Side-chain changes in a nanobody designed against glutaredoxin

Our target was glutaredoxin from Actinomycetes: MPMTQPTHRRQVELLTRDGCAICLRVHAQLAELAGELDFDLVSTDVDVAASAGNAQLRAEFGDRLPVILLDGREHSYWEVDEPRLRADLAS

The starting nanobody, numbered sequentially rather than by an antibody scheme, was: EVQLVESGGGLVQPGGSLTLSCAASGSVFRINFAAWYRQAPGKKRELVAGIASSGYTYYMDSVKGRFTISRDNAKNSVYLQMNSLRAEDTAVYYCAADIELDGGTGRHYLYWGQGTLVTVSS

Predicted complex (target, then binder):
Amino acid sequence: MPMTQPTHRRQVELLTRDGCAICLRVHAQLAELAGELDFDLVSTDVDVAASAGNAQLRAEFGDRLPVILLDGREHSYWEVDEPRLRADLAS
Amino acid sequence: EVQLVESGGGLVQPGGSLTLSCAASGSVFRINFAAWYRQAPGKKRELVAGIASSGYTYYMDSVKGRFTISRDNAKNSVYLQMNSLRAEDTAVYYCAADIELDGGTGRHYLYWGQGTLVTVSS
Repeated sequence: MPMTQPTHRRQVELLTRDGCAICLRVHAQLAELAGELDFDLVSTDVDVAASAGNAQLRAEFGDRLPVILLDGREHSYWEVDEPRLRADLAS
Repeated sequence: EVQLVESGGGLVQPGGSLTLSCAASGSVFRINFAAWYRQAPGKKRELVAGIASSGYTYYMDSVKGRFTISRDNAKNSVYLQMNSLRAEDTAVYYCAADIELDGGTGRHYLYWGQGTLVTVSS
């Protein structure tokens, strides 16, 4: 029987739009946290995704960008809820 | 496959200048967000400066007026011009970039460089 510890990296998703100063600040904050908390950061420009045939993200989240998702669910918007994110990544 | 490589660190006297460079190589369609972070011994990594694809920039307060972030999209490179250096700027400096691997998808993945040491000391 192989004795392997499960390894996993959580994925935090950031939904953004070009030309958004708040999106830049939130992006930089999440990148800093990714270096500390060992999660993958993936971002999606909702307008580019819509042009590529995936308009669902813009339709769902486009009125309140930036949006942070954890495990595919909205975790916060406009700002990082850092205490809650740390707690959720630890569980 | 994608690698970020920092260069330009070294030993410099207080009041001096350095230019840090970060080059992305591999399957890079486009750099979106890019930033410089730094980490002094015993401290948390902290944002120094960031730059959006639009050219909008953001700086931590202690470096405003002394440091300038810039980018050259044709070379897939990001730069940090550091002037009027002080002892408290001593740290390992890291490049981070949000990179699109496939054109037109809108998805970007964060990559980190290995770091380059800046020492400000007489």

All the structures and binding effects described here were predicted by computation, and none were measured.

In the first design, the binder's Gly106 was changed to Val. This CDR3 glycine had made a backbone-to-backbone hydrogen bond with target Asp45. The calculation strongly disfavored the change and gave no reliable binding pose. Valine restricts a backbone more than glycine does, which this version of the binder may have accommodated poorly. The starting design remained the running best.

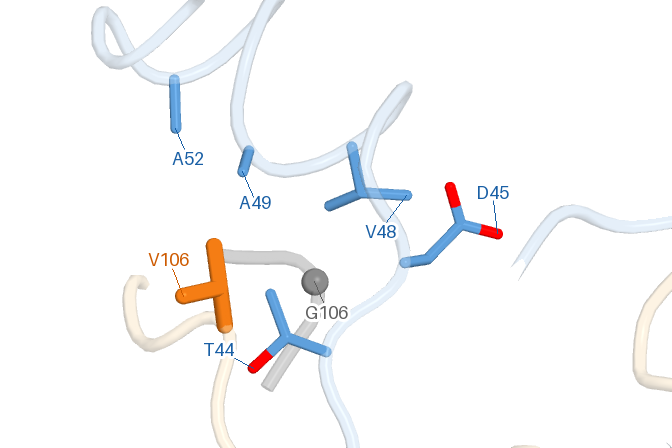
Gly106 to Val is shown by target Thr44, Asp45 and Val48, with the old residue gray, the new one orange and the target blue. Throughout, dashed lines are the polar contacts of just the one model drawn; the description keeps to bonds found in a majority of the models.

Next came Val28 to Ile, Gly104 to Asp and Arg107 to Lys. Val28, in CDR1, had no consistent partner. In CDR3, Gly104 had grazed target Val48 and Ala52, and Arg107 had lain lightly against the target's strands. The combination was predicted to be very damaging. It could not be placed with confidence, leaving no contacts to show which change mattered.

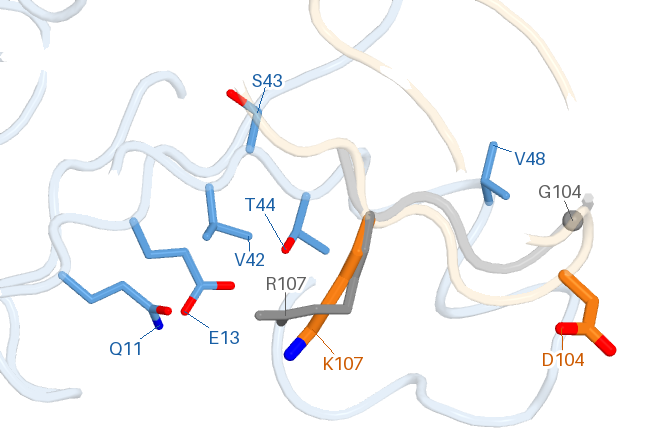
Arg107 to Lys and Gly104 to Asp appear with target Gln11, Glu13, Val42 and Val48.

The third design changed Ser53 to Asp, Tyr58 to Asn and Leu110 to Asp. The first two, in CDR2, had brushed target Asp18 and Leu24 respectively. Leu110, in CDR3, had rested on target Ala31 and Leu41, pairing backbones with the latter. This design badly underperformed in silico, with no dependable pose. Carboxylates beside an acidic residue and on a nonpolar patch were both plausible costs.

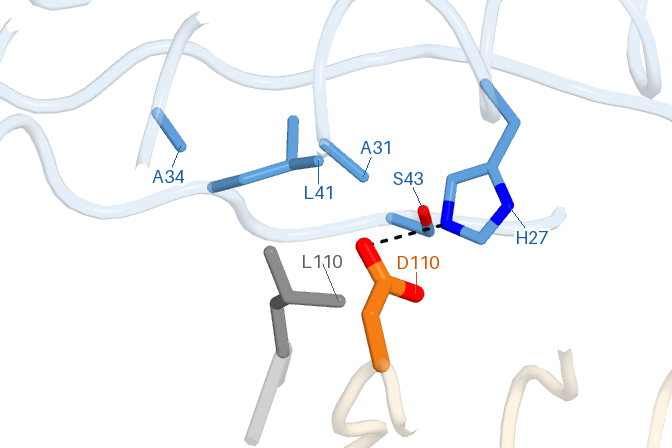
Leu110 to Asp is drawn among target His27, Ala31 and Leu41.

Then Ser54 to Arg in CDR2 was combined with Asp98 to Glu and His108 to Leu in CDR3. Ser54 had just reached target Asp18, Asp98 had hydrogen-bonded to target His27 and Ser43, and His108 had paired backbones with that same serine. The result was computed to be highly unfavorable. Its pose was uncertain, and the three effects could not be separated.

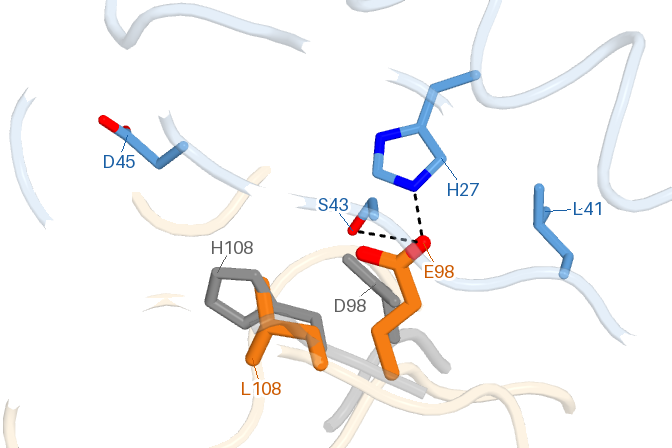
Asp98 to Glu and His108 to Leu are seen with target His27, Ser43 and Asp45.

The fifth design changed two CDR3 neighbors, Thr105 to Ser and Gly106 to Thr. Thr105 had skimmed target Val48 and Ala49, beside the glycine's bond to target Asp45. The pair was heavily disfavored by the calculation, and no convincing complex emerged to explain why. The start was still the running best.

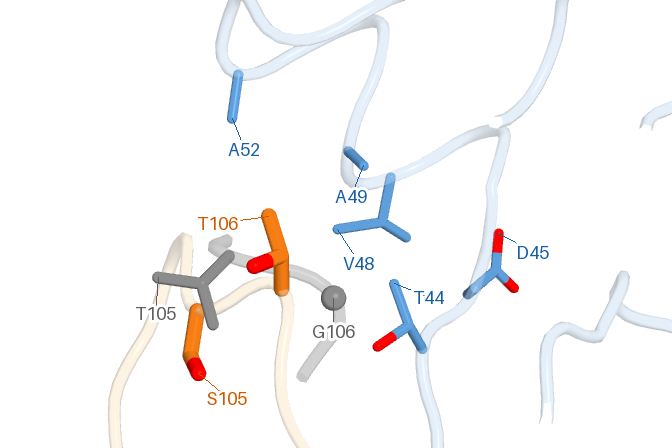
Thr105 to Ser and Gly106 to Thr appear near target Asp45, Val48 and Ala49.

The sixth design took Ala52 to Gly and His108 to Phe. Ala52, in CDR2, had leaned on target Leu24, while His108 had its backbone bond to target Ser43. This was predicted to be advantageous and became the running best. Phe108 kept the bond and added packing against the serine, Gly52 hardly reached the leucine, and framework Trp112 settled onto target Ala31. The phenyl ring may have covered the target's strand better, although neither change was tested alone.

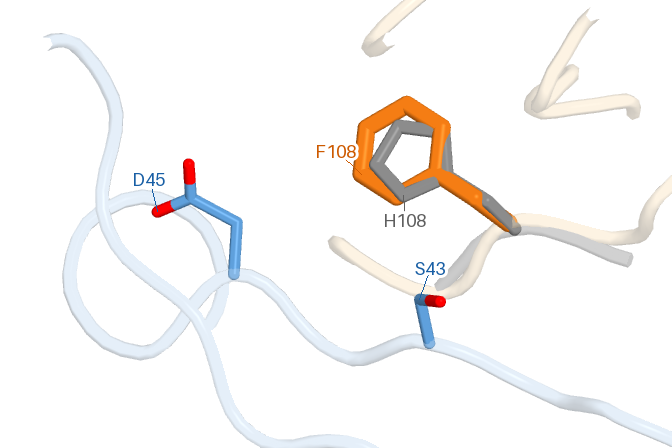
His108 to Phe is shown beside target Ser43 and Asp45.

With both changes carried forward, Gly104 was changed to Tyr. The glycine had made only glancing contact with target Val48 and Ala52. Tyrosine was predicted to be tolerated, about level with the running best, and was not kept. Its ring packed against the valine, but a contact at the rim may have repaid little more than the cost of ordering it.

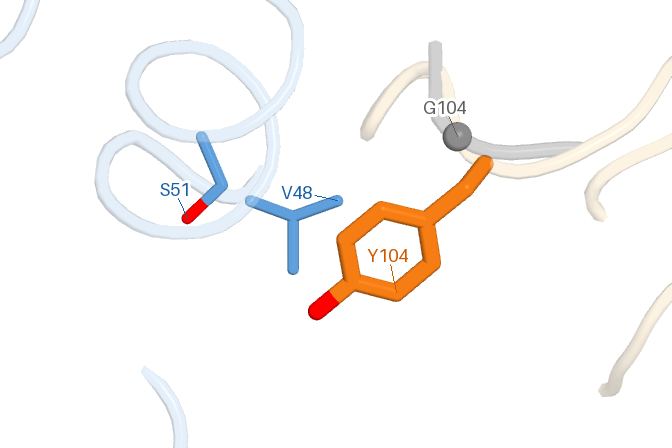
Gly104 to Tyr is drawn with target Val48 and Ser51.

The eighth design changed Leu110 to Asp alone, where the leucine had lain against target Ala31 and Leu41. It underperformed the running best in silico. Aspartate hydrogen-bonded to target His27 but gave up that packing, and binder Tyr37, Phe108 and Trp112 lost contacts too. A polar bond was apparently a poor trade for covering a hydrophobic patch.

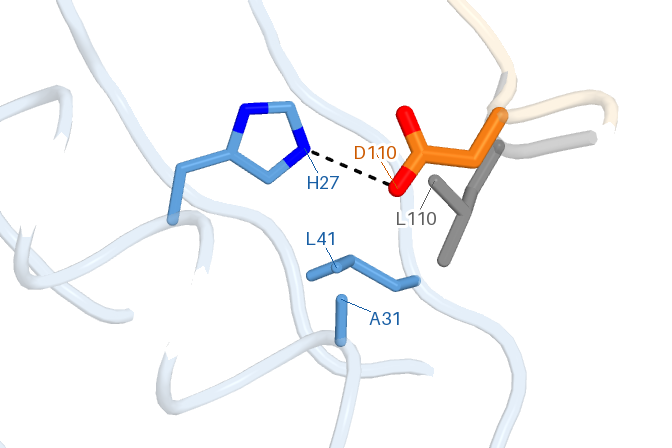
Leu110 to Asp appears beside target His27, Ala31 and Leu41.

The ninth design applied Gly106 to Val to the running best, in which the glycine still bonded to the backbone of target Asp45. The change was favored by the calculation and carried forward. The pose shifted, and Val106 made a backbone hydrogen bond to target Thr44 while packing against target Val48 and Ala49. Binder Arg45 gained a salt bridge to target Glu32, and binder Arg107 engaged target Gln11 and Val42, though the binder's Tyr37, Ser53 and Tyr56 each lost a contact. Recall that this same change was strongly disfavored at the start. Only positions 52 and 108 differed between the two binders, so one or both presumably let the valine find a useful seat.

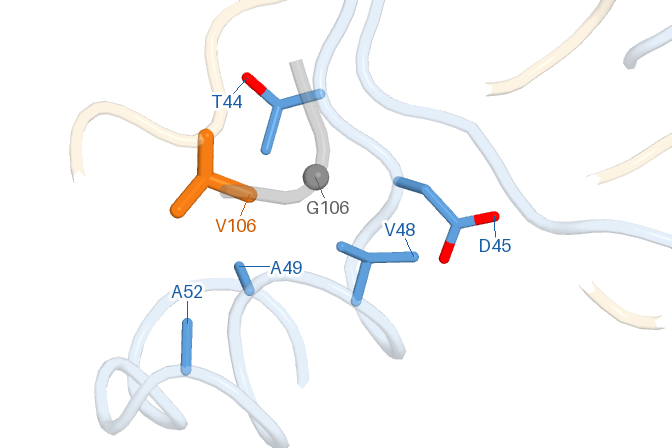
Gly106 to Val is seen with target Thr44, Asp45, Val48 and Ala49.

From there, Val106 was changed to Trp, enlarging the side chain that sat on target Val48 and Ala49. This was computed to be unfavorable, so valine stayed. Tryptophan spread onto target Thr44, Ala52 and Asn54 as well, but its backbone hydrogen bond disappeared, as did the new polar links from binder Arg45 and Arg107. Those losses seem to have outweighed the broader packing and the contacts regained elsewhere.

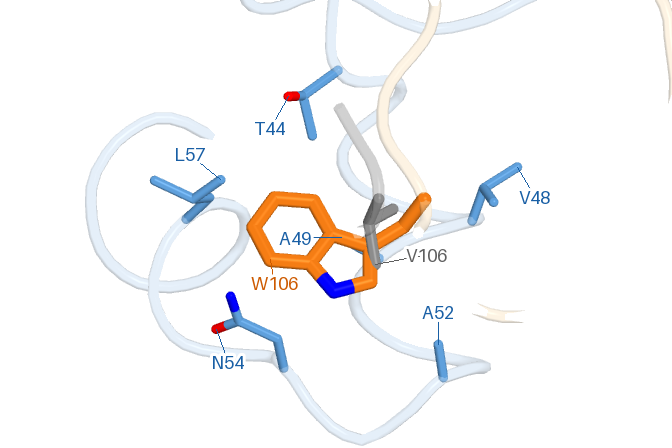
Val106 to Trp is drawn among target Thr44, Val48, Ala49, Ala52 and Asn54.

The next design combined Asn32 to Asp in CDR1 with Glu100 to Arg and Thr105 to Ser in CDR3. Asn32 had lightly touched target Asp45 and Val48, and the others had no lasting contacts. The set was predicted to be severely damaging. Arg100 only grazed the target, Ser105 stayed free, and Asp32 sat close to target Asp18 and Asp45. Repulsion among these acids was a likely contributor, though it was not isolated.

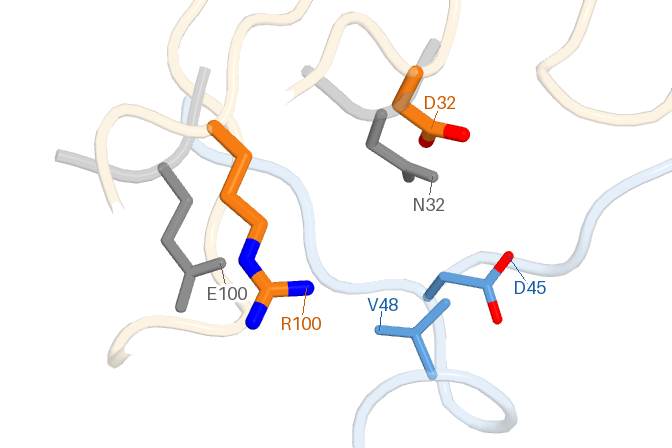
Asn32 to Asp and Glu100 to Arg appear with target Asp45 and Val48.

The twelfth design changed Tyr109 to Lys, replacing a CDR3 ring that had rested on target Val42. The calculation strongly disfavored it. Lysine found no stable partner, while binder Arg45 lost its salt bridge and binder Trp112 left target Ala31. A flexible, charged chain was probably a poor cover for the valine's nonpolar surface.

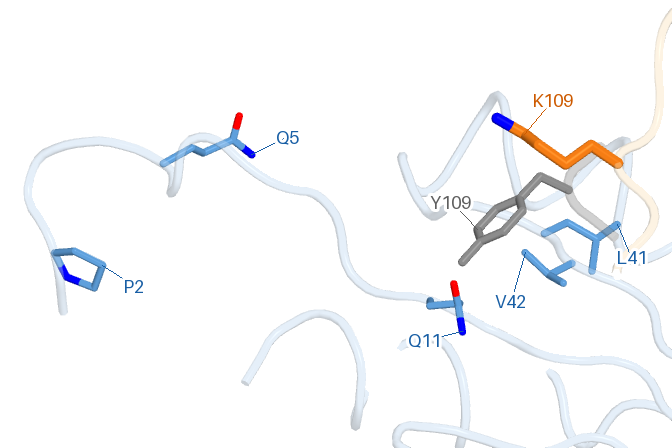
Tyr109 to Lys is shown near target Gln11, Leu41 and Val42.

One position back, Phe108 was changed to Ile. In the running best, the phenylalanine bonded through its backbone to target Ser43 and packed against target Val48. Isoleucine underperformed in silico by a wide margin. The backbone pairing survived, but neither it nor binder Val106 now packed on target Val48, suggesting that the ring had supported a small hydrophobic cluster.

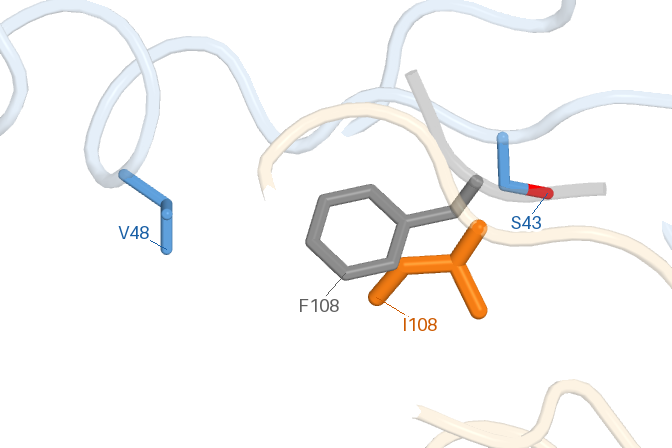
Phe108 to Ile is seen beside target Ser43 and Val48.

Another design paired Phe108 to Tyr with Tyr109 to Lys, altering the residues that lay over target Val48 and Val42. It was computed to be very unfavorable. Tyr108 kept the backbone pairing but packed on target Ser43 instead, and Lys109 scarcely met the strand. Since the lysine had been so costly alone, we could conclude little about the tyrosine.

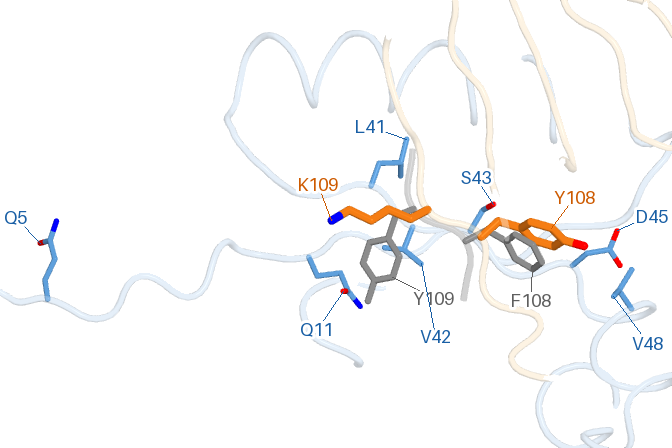
Phe108 to Tyr and Tyr109 to Lys appear with target Leu41, Val42, Ser43 and Val48.

The fifteenth design changed Leu110 to Val. Leucine had spanned target Ala31 and Leu41 and bonded to the latter's backbone. The change was predicted to be highly damaging. Valine still touched target Leu41, but the alanine contact and backbone bond were gone, along with binder Arg45's salt bridge. This site seemed to need reach and shape as well as hydrophobicity.

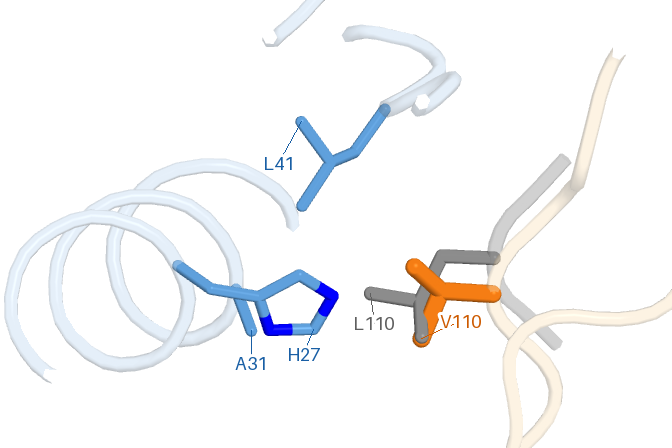
Leu110 to Val is drawn with target His27, Ala31 and Leu41.

Next were Gly52 to Tyr, Asp98 to Ser and Tyr109 to Phe. Gly52 had only brushed target Asp18, Asp98 had hydrogen-bonded to target His27 and Ser43, and Tyr109 had covered target Val42. This design outperformed the running best in silico and replaced it. Tyr52 packed against target Asp18, Cys23, Leu24 and His27, hydrogen-bonding to the cysteine's backbone and to the histidine. Ser98 kept a bond to that histidine, and Phe109 stayed on the valine. Binder Phe33, Tyr37 and Tyr56 regained contacts, while Arg45 lost its salt bridge. Filling the space beside the target's helix was a plausible benefit, but the credit belonged to the three changes together.

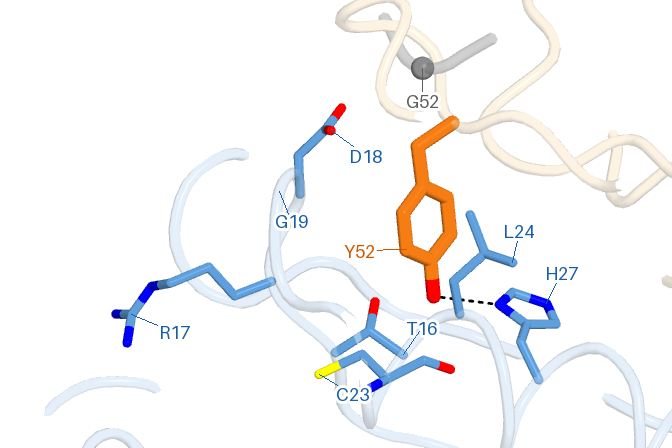
Gly52 to Tyr is shown among target Asp18, Cys23, Leu24 and His27.

On that background came Tyr52 to Phe, Arg107 to Met and Phe109 to Ile. Tyr52 had bonded to target Cys23 and His27, Arg107 had a hydrogen bond to target Gln11 and a salt bridge to target Glu13, and both Arg107 and Phe109 had lain on target Val42. The calculation heavily disfavored the design and offered no trustworthy pose. Removing the hydroxyl, the charge or the ring could each have contributed.

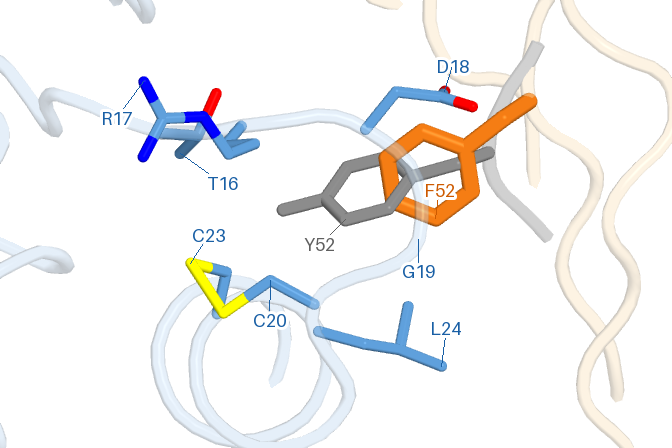
Tyr52 to Phe appears with target Asp18, Gly19, Cys23 and Leu24.

The best overall was therefore the sixteenth design, strongly favored over the start by the calculation and with a confidently predicted interface. It carried Ala52 to Tyr, Asp98 to Ser, Gly106 to Val, His108 to Phe and Tyr109 to Phe.

Its sequence was: EVQLVESGGGLVQPGGSLTLSCAASGSVFRINFAAWYRQAPGKKRELVAGIYSSGYTYYMDSVKGRFTISRDNAKNSVYLQMNSLRAEDTAVYYCAASIELDGGTVRFFLYWGQGTLVTVSS

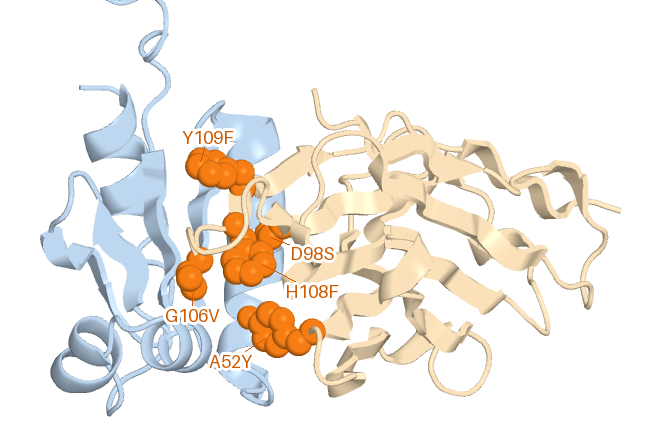
The whole final complex is shown with the target pale blue, the binder pale orange and the side chains that differ from the start as orange spheres.

So what did this target want? The predictions favored a CDR3 running along the target's strand from Leu41 to Thr44, held by backbone hydrogen bonds from binder positions 106, 108 and 110. They favored leucine at 110, aromatic rings at 108 and 109, and a compact valine at 106, the last only once positions 52 and 108 had changed. The best model also had arginine at 107 facing target Glu13, and a small hydrogen-bonding residue at 98. Against the target's helix it set binder Tyr52, supported by Phe33, Tyr56 and Tyr58 and by framework Tyr37, Leu47 and Trp112, while binder Ser53 and Ser54 bonded to target Asp18.

The predictions disfavored lysine at binder position 109, aspartate or valine at 110, isoleucine at 108 and tryptophan at 106. Less certainly, they disfavored acids near target Asp18 and Asp45. Overall, they preferred side chains sized to cover the target's nonpolar patches while leaving the backbone hydrogen bonds intact.